Substitutions in an antibody Fv against a Burkholderiales BLUF domain-containing protein

The target is a BLUF domain-containing protein from Burkholderiales: MDRPDLYQIFYVSRSLASPQQVQDILQHSRELNARRQVTGSLLYTGGHFAQVIEGPAATLAETMVAIAADSRHDNVRTLVKGRLAERRHGETQMAYTEAPGANELIANLIDTRRVNTKRAQRVLDLMFQP

The starting Fv, numbered sequentially along each chain, is: VH: QVQLLESGAELARPGASVKLSCKASGYFSLGYWMQWVRQRPGQGLEWIGAINIGNGRTRYSQKFKGKATLTADTSSSTASMQLSSLASEDSAVYYCARIDPPHYYWGQGTSVTVSS VL: DIQMTQSPSSLSASLGGKVTITCKANQDIEEFIAWYQHKPGKGPRLLIYYAEFLASGISSRFSGSGSGRDYSFSISNLEPEDAATYYCLQFKNGRQTFGGGTKLEIK

Folding the sequences together gives this model.
Amino acid sequence: MDRPDLYQIFYVSRSLASPQQVQDILQHSRELNARRQVTGSLLYTGGHFAQVIEGPAATLAETMVAIAADSRHDNVRTLVKGRLAERRHGETQMAYTEAPGANELIANLIDTRRVNTKRAQRVLDLMFQP
Amino acid sequence: QVQLLESGAELARPGASVKLSCKASGYFSLGYWMQWVRQRPGQGLEWIGAINIGNGRTRYSQKFKGKATLTADTSSSTASMQLSSLASEDSAVYYCARIDPPHYYWGQGTSVTVSS
Amino acid sequence: DIQMTQSPSSLSASLGGKVTITCKANQDIEEFIAWYQHKPGKGPRLLIYYAEFLASGISSRFSGSGSGRDYSFSISNLEPEDAATYYCLQFKNGRQTFGGGTKLEIK
Repeated sequence: MDRPDLYQIFYVSRSLASPQQVQDILQHSRELNARRQVTGSLLYTGGHFAQVIEGPAATLAETMVAIAADSRHDNVRTLVKGRLAERRHGETQMAYTEAPGANELIANLIDTRRVNTKRAQRVLDLMFQP
Repeated sequence: QVQLLESGAELARPGASVKLSCKASGYFSLGYWMQWVRQRPGQGLEWIGAINIGNGRTRYSQKFKGKATLTADTSSSTASMQLSSLASEDSAVYYCARIDPPHYYWGQGTSVTVSS
Repeated sequence: DIQMTQSPSSLSASLGGKVTITCKANQDIEEFIAWYQHKPGKGPRLLIYYAEFLASGISSRFSGSGSGRDYSFSISNLEPEDAATYYCLQFKNGRQTFGGGTKLEIK
């Protein structure tokens, strides 16, 4: 009868991280996510991050507070937030991709005055396809 | 048990500087960011800035740039705030705080009185 | 810096009633907002974070909602202990701005 509320959040940000700090973020995220039923994917372009996370709504809210406070990036912009019927990235606690070619796309998403929901969803689907 | 302990009350003359401290004890899951907030008599809360105790990185409200200087000592888990060029408008209660959802932690407040 | 406009600055309400307080940001803050209760002689108390989520140990009589630039906070079934000053706080990008506060008086 009752099903857990599964949420998805997709955000982009400008990186302030060194390459070692990116690896530290990934390791810490995987350790935390294993304990908290969070799955997702992190994309790094050298200048920007994109991340999708999936999990219980309250847990994602705690995670977003941490993301907002994290000094290893700034200009955080949430592009998709909402209920999710089933996990799309449930195979790992946090998949990781380096994609230097997406750097300008993410920079533009941060700076664009409006990004409608359909465009944001298409970007999410393209960046994090299997 | 998590606690934030602030230094004691300060009385200062205009133009002077004071240094307030805040020592953290216990475990924090969201890292080492310490927030500083003040409340002037009869006024609301004002965010001053924040410091990462682990690496010393700072963030300041635009209003308090040049007024407040945040420093940290990682080995003692202590954050400090120096307030310079004190004026009567700087008389307030100053708080350190950590927000670590679903929990929060605030110091007891440190009173600074600037008297002419 | 992001500006937060909180309304009203004060209000009075009866026991058992309901009140609603609003905050408007001058730009989209993407639900990076928290609500605090502050009583004289005590440190502020976190009630709501990320627009709608209850902090640990907080009664469900407190609720929050909103998106974009417009946010609301409500207290239902008012109790005498709810007399306090309430603040919104935006924390987008690790920088913070308090709203001006709302002083709530009971009766």

All structures and binding changes here come from a model's predictions of each variant's interface, not from measurements.

Adding light-chain Y49F to the starting design should make binding much weaker. This framework tyrosine lies against A61 and E62 on a target helix. Phenylalanine keeps both contacts, and heavy-chain P102 even gains one with E62, so the contacts do not explain the loss. The hydroxyl seems to matter, and the starting Fv remains the working design.

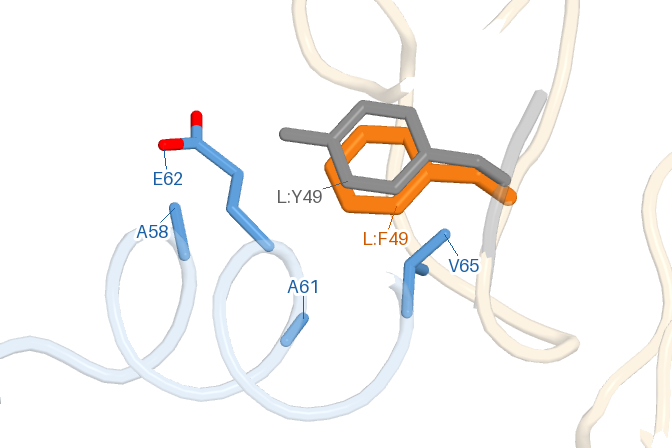
Light-chain Y49F beside target A58, A61, E62 and V65, with the old side chain gray, the new one orange and target residues blue. Dashes in these pictures mark polar contacts in a single prediction; the text counts only contacts that most of the models share.

As a variant of the working design, light-chain F53L is predicted to be a far weaker binder. In CDR-L2, F53 covers target A57, A58 and A61, and with leucine the model cannot settle on a complex. Alanines offer a low, flat surface, which a ring probably covers better than a branched side chain does. F53 stays.

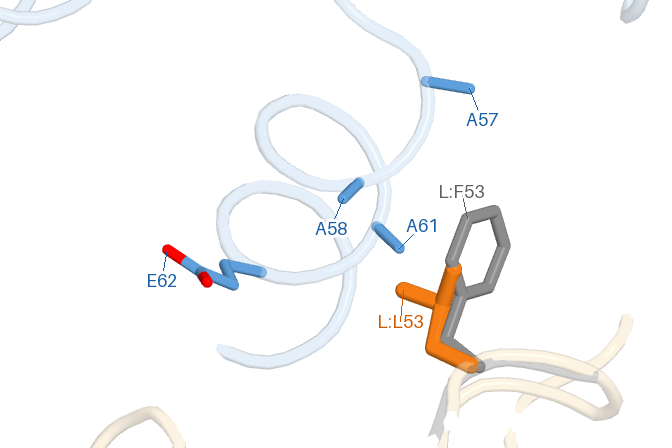
Light-chain F53L, laid onto the earlier design's pose, with target A57, A58, A61 and E62.

With light-chain F32Y, the modelled association deteriorates sharply. F32, in CDR-L1, rests on target M64 and A68, and the tyrosine variant has no reliable placement on the target. Only a hydroxyl has been added, so I suspect this nonpolar site lacks either the room or a hydrogen-bond partner for it.

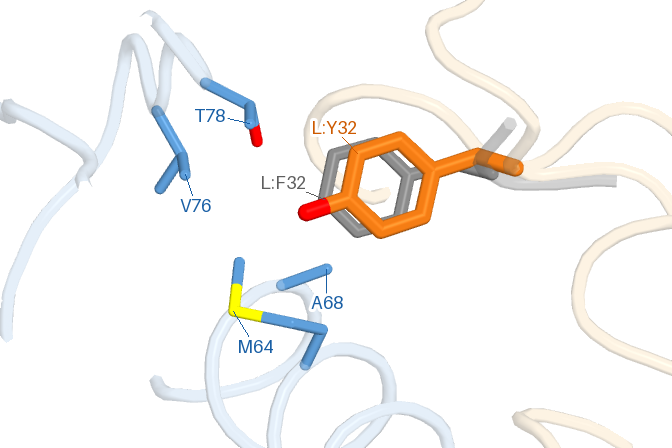
Light-chain F32Y with target M64, A68, V76 and T78.

For light-chain F32L, the computed verdict is strongly detrimental. Leucine preserves the hydrophobic character that suits target M64 and A68, yet the binding mode again becomes uncertain. Taken with the tyrosine result, this suggests that the site needs the shape of the phenyl ring as well as its greasiness. The working design keeps F32.

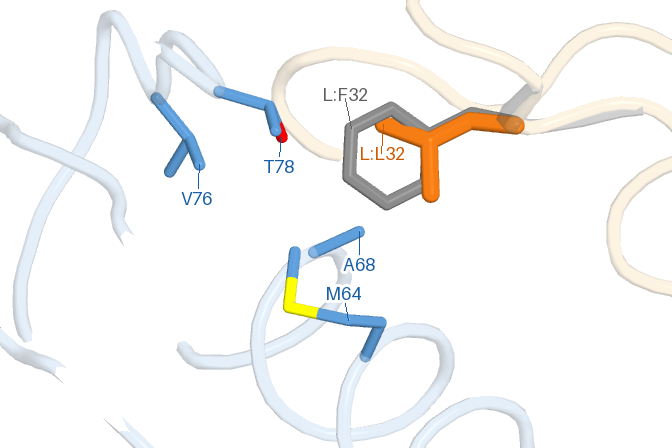
Light-chain F32L with target M64, A68, V76 and T78.

Once heavy-chain G31N is in place, the Fv is predicted to bind much more tightly. Neither glycine nor asparagine at this CDR-H1 position touches the target consistently, and the new contact is a distant hydrogen bond from light-chain K92 to the backbone of target V76. Replacing a flexible glycine may steady the loop, though the contacts leave the cause open. G31N enters the working design.

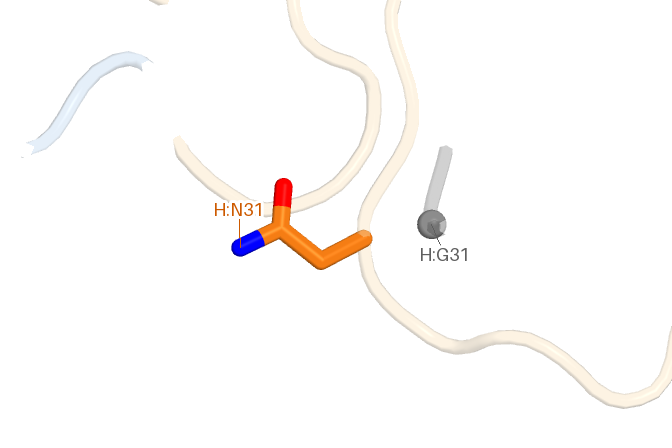
Heavy-chain G31N, with no target residue close enough to be drawn.

If you make heavy-chain W33V, predicted binding goes up. The CDR-H1 tryptophan leans on target A69 and S71 and hydrogen-bonds to the A69 backbone, whereas valine only grazes A69. Other heavy-chain residues take up the slack: R57 settles against S71, R59 hydrogen-bonds to the H73 backbone, and Y104 reaches V65, although the light-chain K92 bond disappears. Removing the bulky indole may let these residues approach the target more closely. W33V is carried forward.

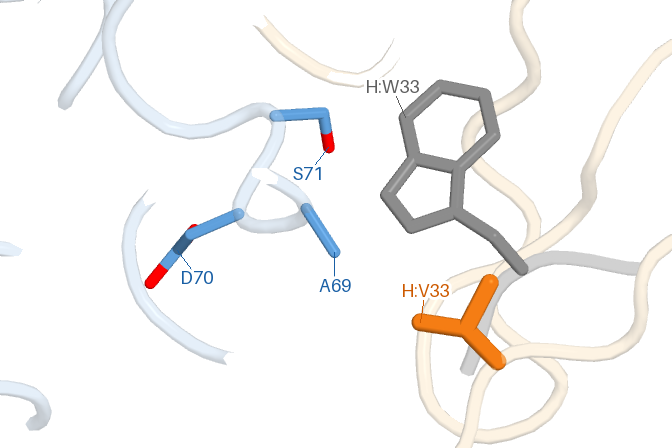
Heavy-chain W33V with target A69, D70 and S71.

Adding light-chain Y50N should weaken binding greatly. This CDR-L2 tyrosine spans target I9, A61, M64 and K81, touching both the helix and the neighbouring strands. With asparagine, the model finds no convincing complex. A short polar amide presumably cannot cover that much hydrophobic surface, and Y50 is retained.

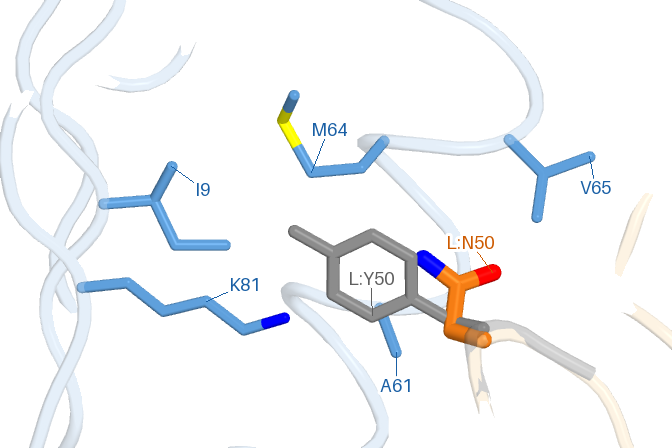
Light-chain Y50N with target I9, A61, M64, V65 and K81.

The design combining heavy-chain L30Y, N52D and N55L is predicted to be a stronger binder than the working design. In CDR-H1, L30 touches target L32, R36 and A66, while Y30 has no lasting contact. The gains lie in CDR-H2. D52 sits against target S71 and hydrogen-bonds to it, where N52 made no stable contact, and L55 lies on Q21 and R72, where N55 merely brushed S71.

Heavy-chain P102 and Y104 meanwhile let go of target E62 and V65. A carboxylate is a good partner for serine, and leucine can lie along the aliphatic parts of glutamine and arginine, but no single substitution can be credited. All three join the working design.

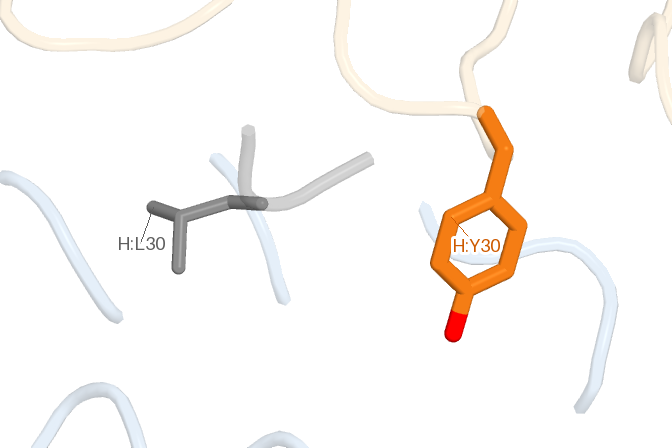
Heavy-chain L30Y, with the old binder laid onto the new pose and no target residue close enough to be drawn.

With light-chain F91I, the predicted association seems to hold. At this CDR-L3 position, isoleucine covers target V65 and A68 just as phenylalanine does. Heavy-chain P102 picks up target E62 and light-chain E31 lies against K81, to no net benefit. Hydrophobic bulk appears sufficient here, even without a ring. The working design keeps F91.

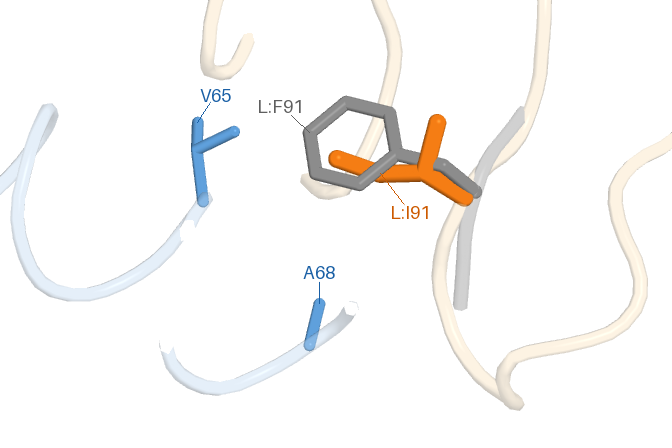
Light-chain F91I with target V65 and A68.

For heavy-chain R57L together with light-chain Y50R and F91D, the model's verdict is heavily detrimental. No dependable complex emerges. Leucine cannot reproduce the side-chain hydrogen bonds that R57 offers the backbone of target L16 and S71. Arginine at light-chain 50 would bring positive charge to a hydrophobic patch beside target K81, and aspartate at 91 would put a carboxylate against V65 and A68. Any of these could be responsible, and none is kept.

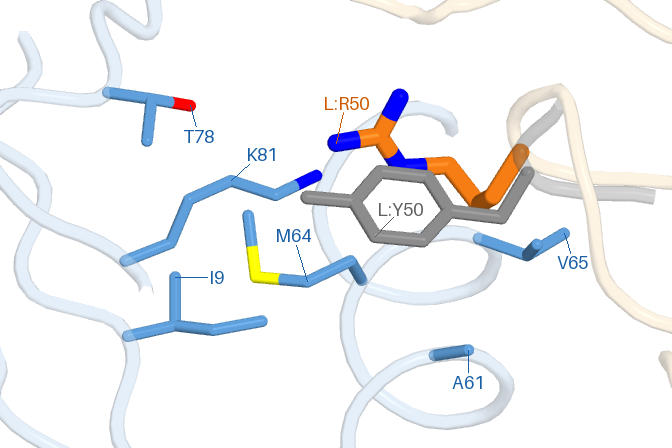
Light-chain Y50R, laid onto the earlier design's pose, with target I9, A61, M64, V65, T78 and K81.

Once heavy-chain D52E and R57S and light-chain Y49S are introduced, the Fv is expected to bind more loosely. E52 still hydrogen-bonds to target S71, but its extra length brings its charge close to D70. S57 also bonds to S71 but gives up the L16 backbone, and S49 only skims A61 and V65, where tyrosine covered those and E62.

The whole Fv shifts. Heavy-chain Y27, I99 and P101 find target R35, V65 and T63, while L55 leaves Q21, R59 leaves H73 and P101 leaves V65. Charge repulsion and lost packing are both plausible causes, and the working design is unchanged.

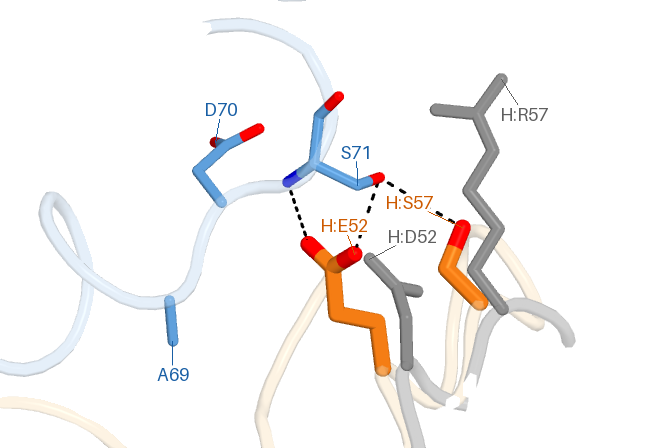
Heavy-chain D52E and R57S, with the old binder laid onto the new pose, beside target A69, D70 and S71.

If you make light-chain E30R, computed binding drops steeply. In CDR-L1, E30 lies along target R77 and T78 and hydrogen-bonds to both the backbone and the side chain of T78. Arginine trades those bonds for one to the I110 backbone and places its positive charge next to R77. Elsewhere, light-chain Y50 gains a bond to T78, but F53 slips off A58 and heavy-chain D52 ends up near target D70. The charge reversal and lost strand bonds probably account for the drop, so E30 stays.

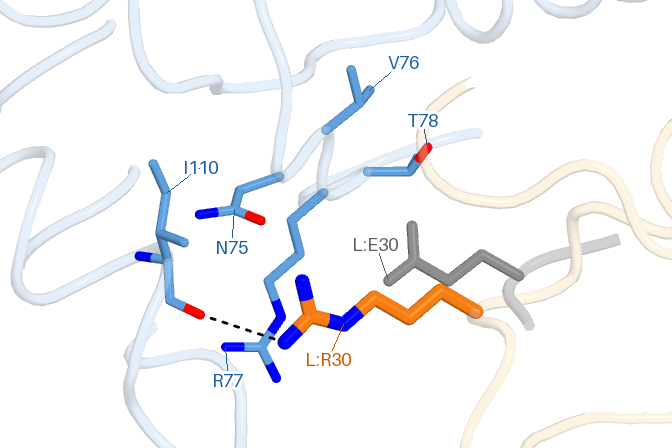
Light-chain E30R with target N75, V76, R77, T78 and I110.

Adding heavy-chain D52E and L55F along with light-chain F91M should make binding far weaker. E52 again holds target S71 while crowding the like charge of D70. F55 keeps R72 but not Q21, and M91 keeps V65 but not A68. Heavy-chain R59 also exchanges its bond to the H73 backbone for a contact with S71. Glutamate at 52 is a recurring suspect, though it never appears alone, and the set is dropped.

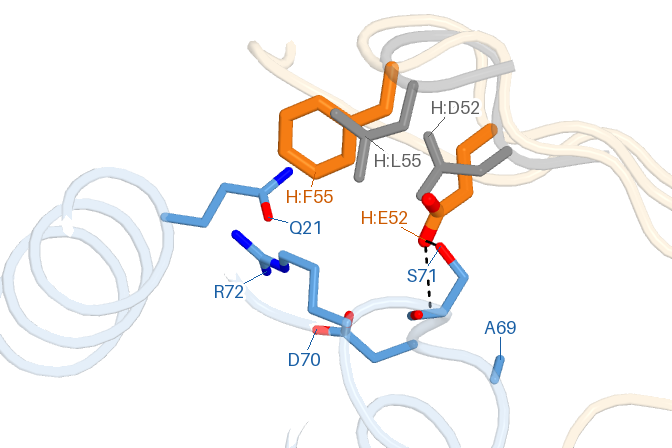
Heavy-chain D52E and L55F with target Q21, A69, D70, S71 and R72.

Relative to the working design, light-chain F32D is modelled as a much weaker binder. F32 now touches target V76 as well as M64 and A68, and aspartate leaves the complex poorly defined. Burying a carboxylate among those nonpolar side chains would be costly. Since tyrosine and leucine fare badly too, the simplest reading is a close fit to phenylalanine, which remains.

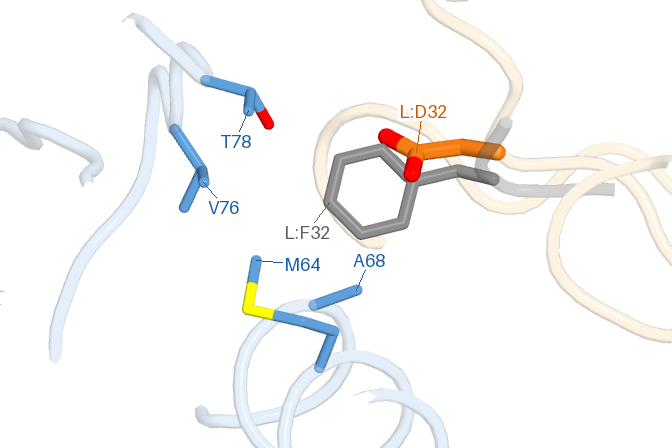
Light-chain F32D, laid onto the earlier design's pose, with target M64, A68, V76 and T78.

With heavy-chain D52H and L55Q plus light-chain Y49M, the predicted association deteriorates markedly. H52 loses the hydrogen bond to target S71 and sits only loosely against that loop. Q55 keeps leucine's contacts and adds a bond to Q21, and M49 touches the same target residues as tyrosine. Heavy-chain R59 gains a bond to the A68 backbone, but P101 comes off V65, and light-chain E30 loses its packing and side-chain bond with T78. The lost polar contacts may matter, as may Y49, whose replacement was costly on its own. None of the three is retained.

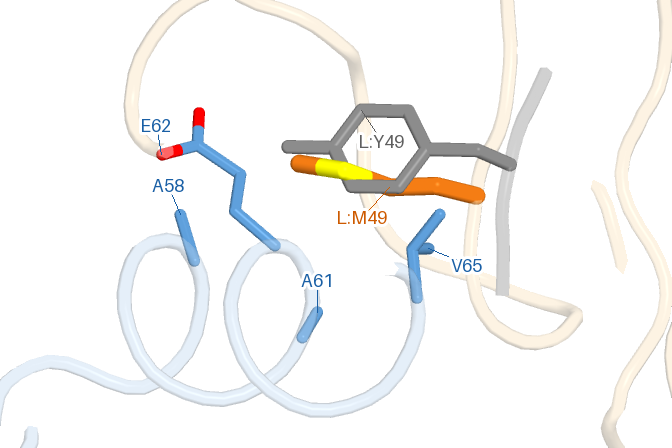
Light-chain Y49M with target A58, A61, E62 and V65.

For heavy-chain D52Q, the computed verdict is inconsequential. Glutamine keeps the hydrogen bond to target S71 and adds bonds to its backbone and to D70. Heavy-chain R59 and P101 gain contacts with A68 and A66, while L55 loses Q21 and light-chain F32 loses V76. Position 52 therefore seems not to need a charge. Glutamine also has the reach of glutamate, which hints that charge, more than length, is the trouble with E52. The working design keeps D52.

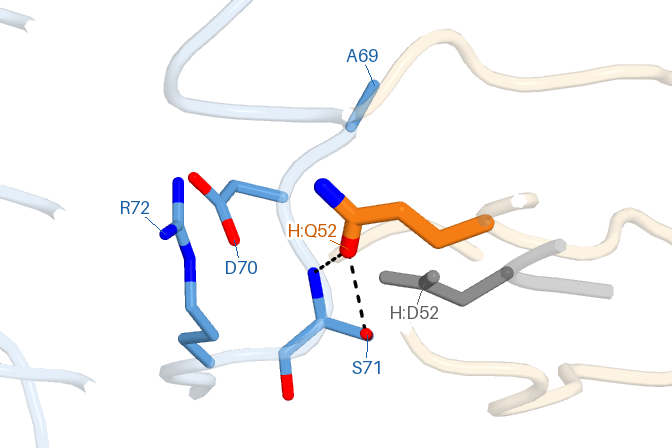
Heavy-chain D52Q with target A69, D70, S71 and R72.

Once light-chain F53Y is in place, the Fv is predicted to bind as before. Tyrosine covers target A57, A58 and A61 just as phenylalanine does. Set against the leucine result, this suggests that the ring is what counts, with room for a hydroxyl that light-chain position 32 does not tolerate. F53 stays.

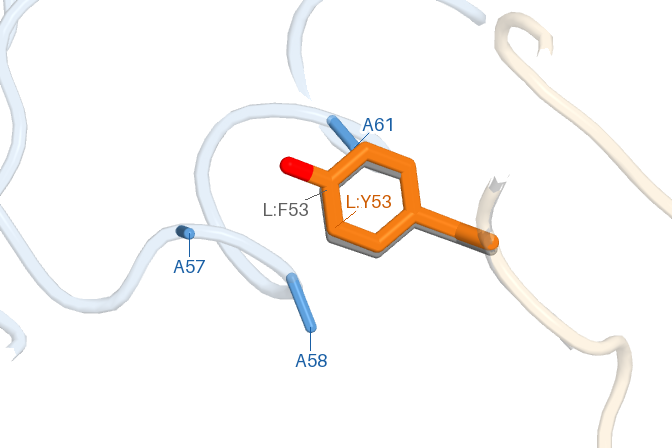
Light-chain F53Y with target A57, A58 and A61.

The best design overall carries heavy-chain L30Y, G31N, W33V, N52D and N55L with the original light chain. Its interface is confidently modelled, and it is predicted to bind far better than the starting Fv. Its sequence is: VH: QVQLLESGAELARPGASVKLSCKASGYFSYNYVMQWVRQRPGQGLEWIGAIDIGLGRTRYSQKFKGKATLTADTSSSTASMQLSSLASEDSAVYYCARIDPPHYYWGQGTSVTVSS VL: DIQMTQSPSSLSASLGGKVTITCKANQDIEEFIAWYQHKPGKGPRLLIYYAEFLASGISSRFSGSGSGRDYSFSISNLEPEDAATYYCLQFKNGRQTFGGGTKLEIK

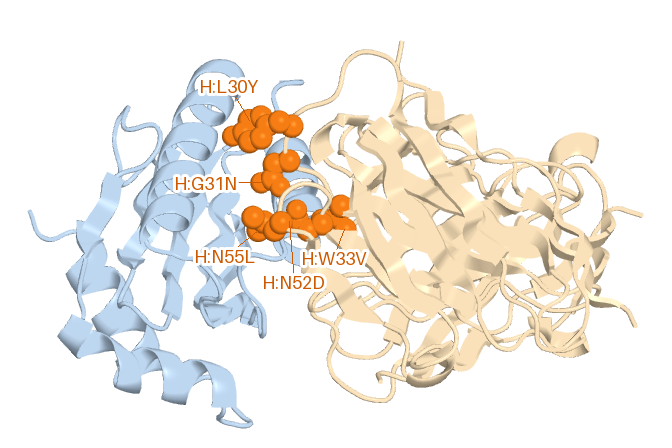
The whole final complex, with the target pale blue, the binder pale orange and side chains that differ from the start as orange spheres.

Against this target, the predictions favor light-chain aromatics covering the largely nonpolar helix face from A57 to A68. That means phenylalanine at 32, tyrosine at 49 and 50, and either ring at 53, while 91 accepts isoleucine as well as phenylalanine. Alongside the helix, they favor light-chain E30 bonding to target T78 next to R77. The best design also retains a salt bridge from light-chain E31 to target K81, and hydrogen bonds from light-chain N93 and G94 to the target backbone, though none of these residues is varied.

On the heavy chain, the predictions favor asparagine over glycine at 31 and valine over tryptophan at 33. Around the target's S71 loop, they favor aspartate or glutamine at 52 to bond with the serine. L55 on Q21 and R72, and R57 and R59 on the target backbone, complete that side, though their individual contributions are not isolated. The things to avoid are shrinking the rings at light-chain 32, 50 and 53, adding a hydroxyl at 32 or removing the one at 49, placing positive charge beside target R77 and, more tentatively, extending negative charge toward target D70.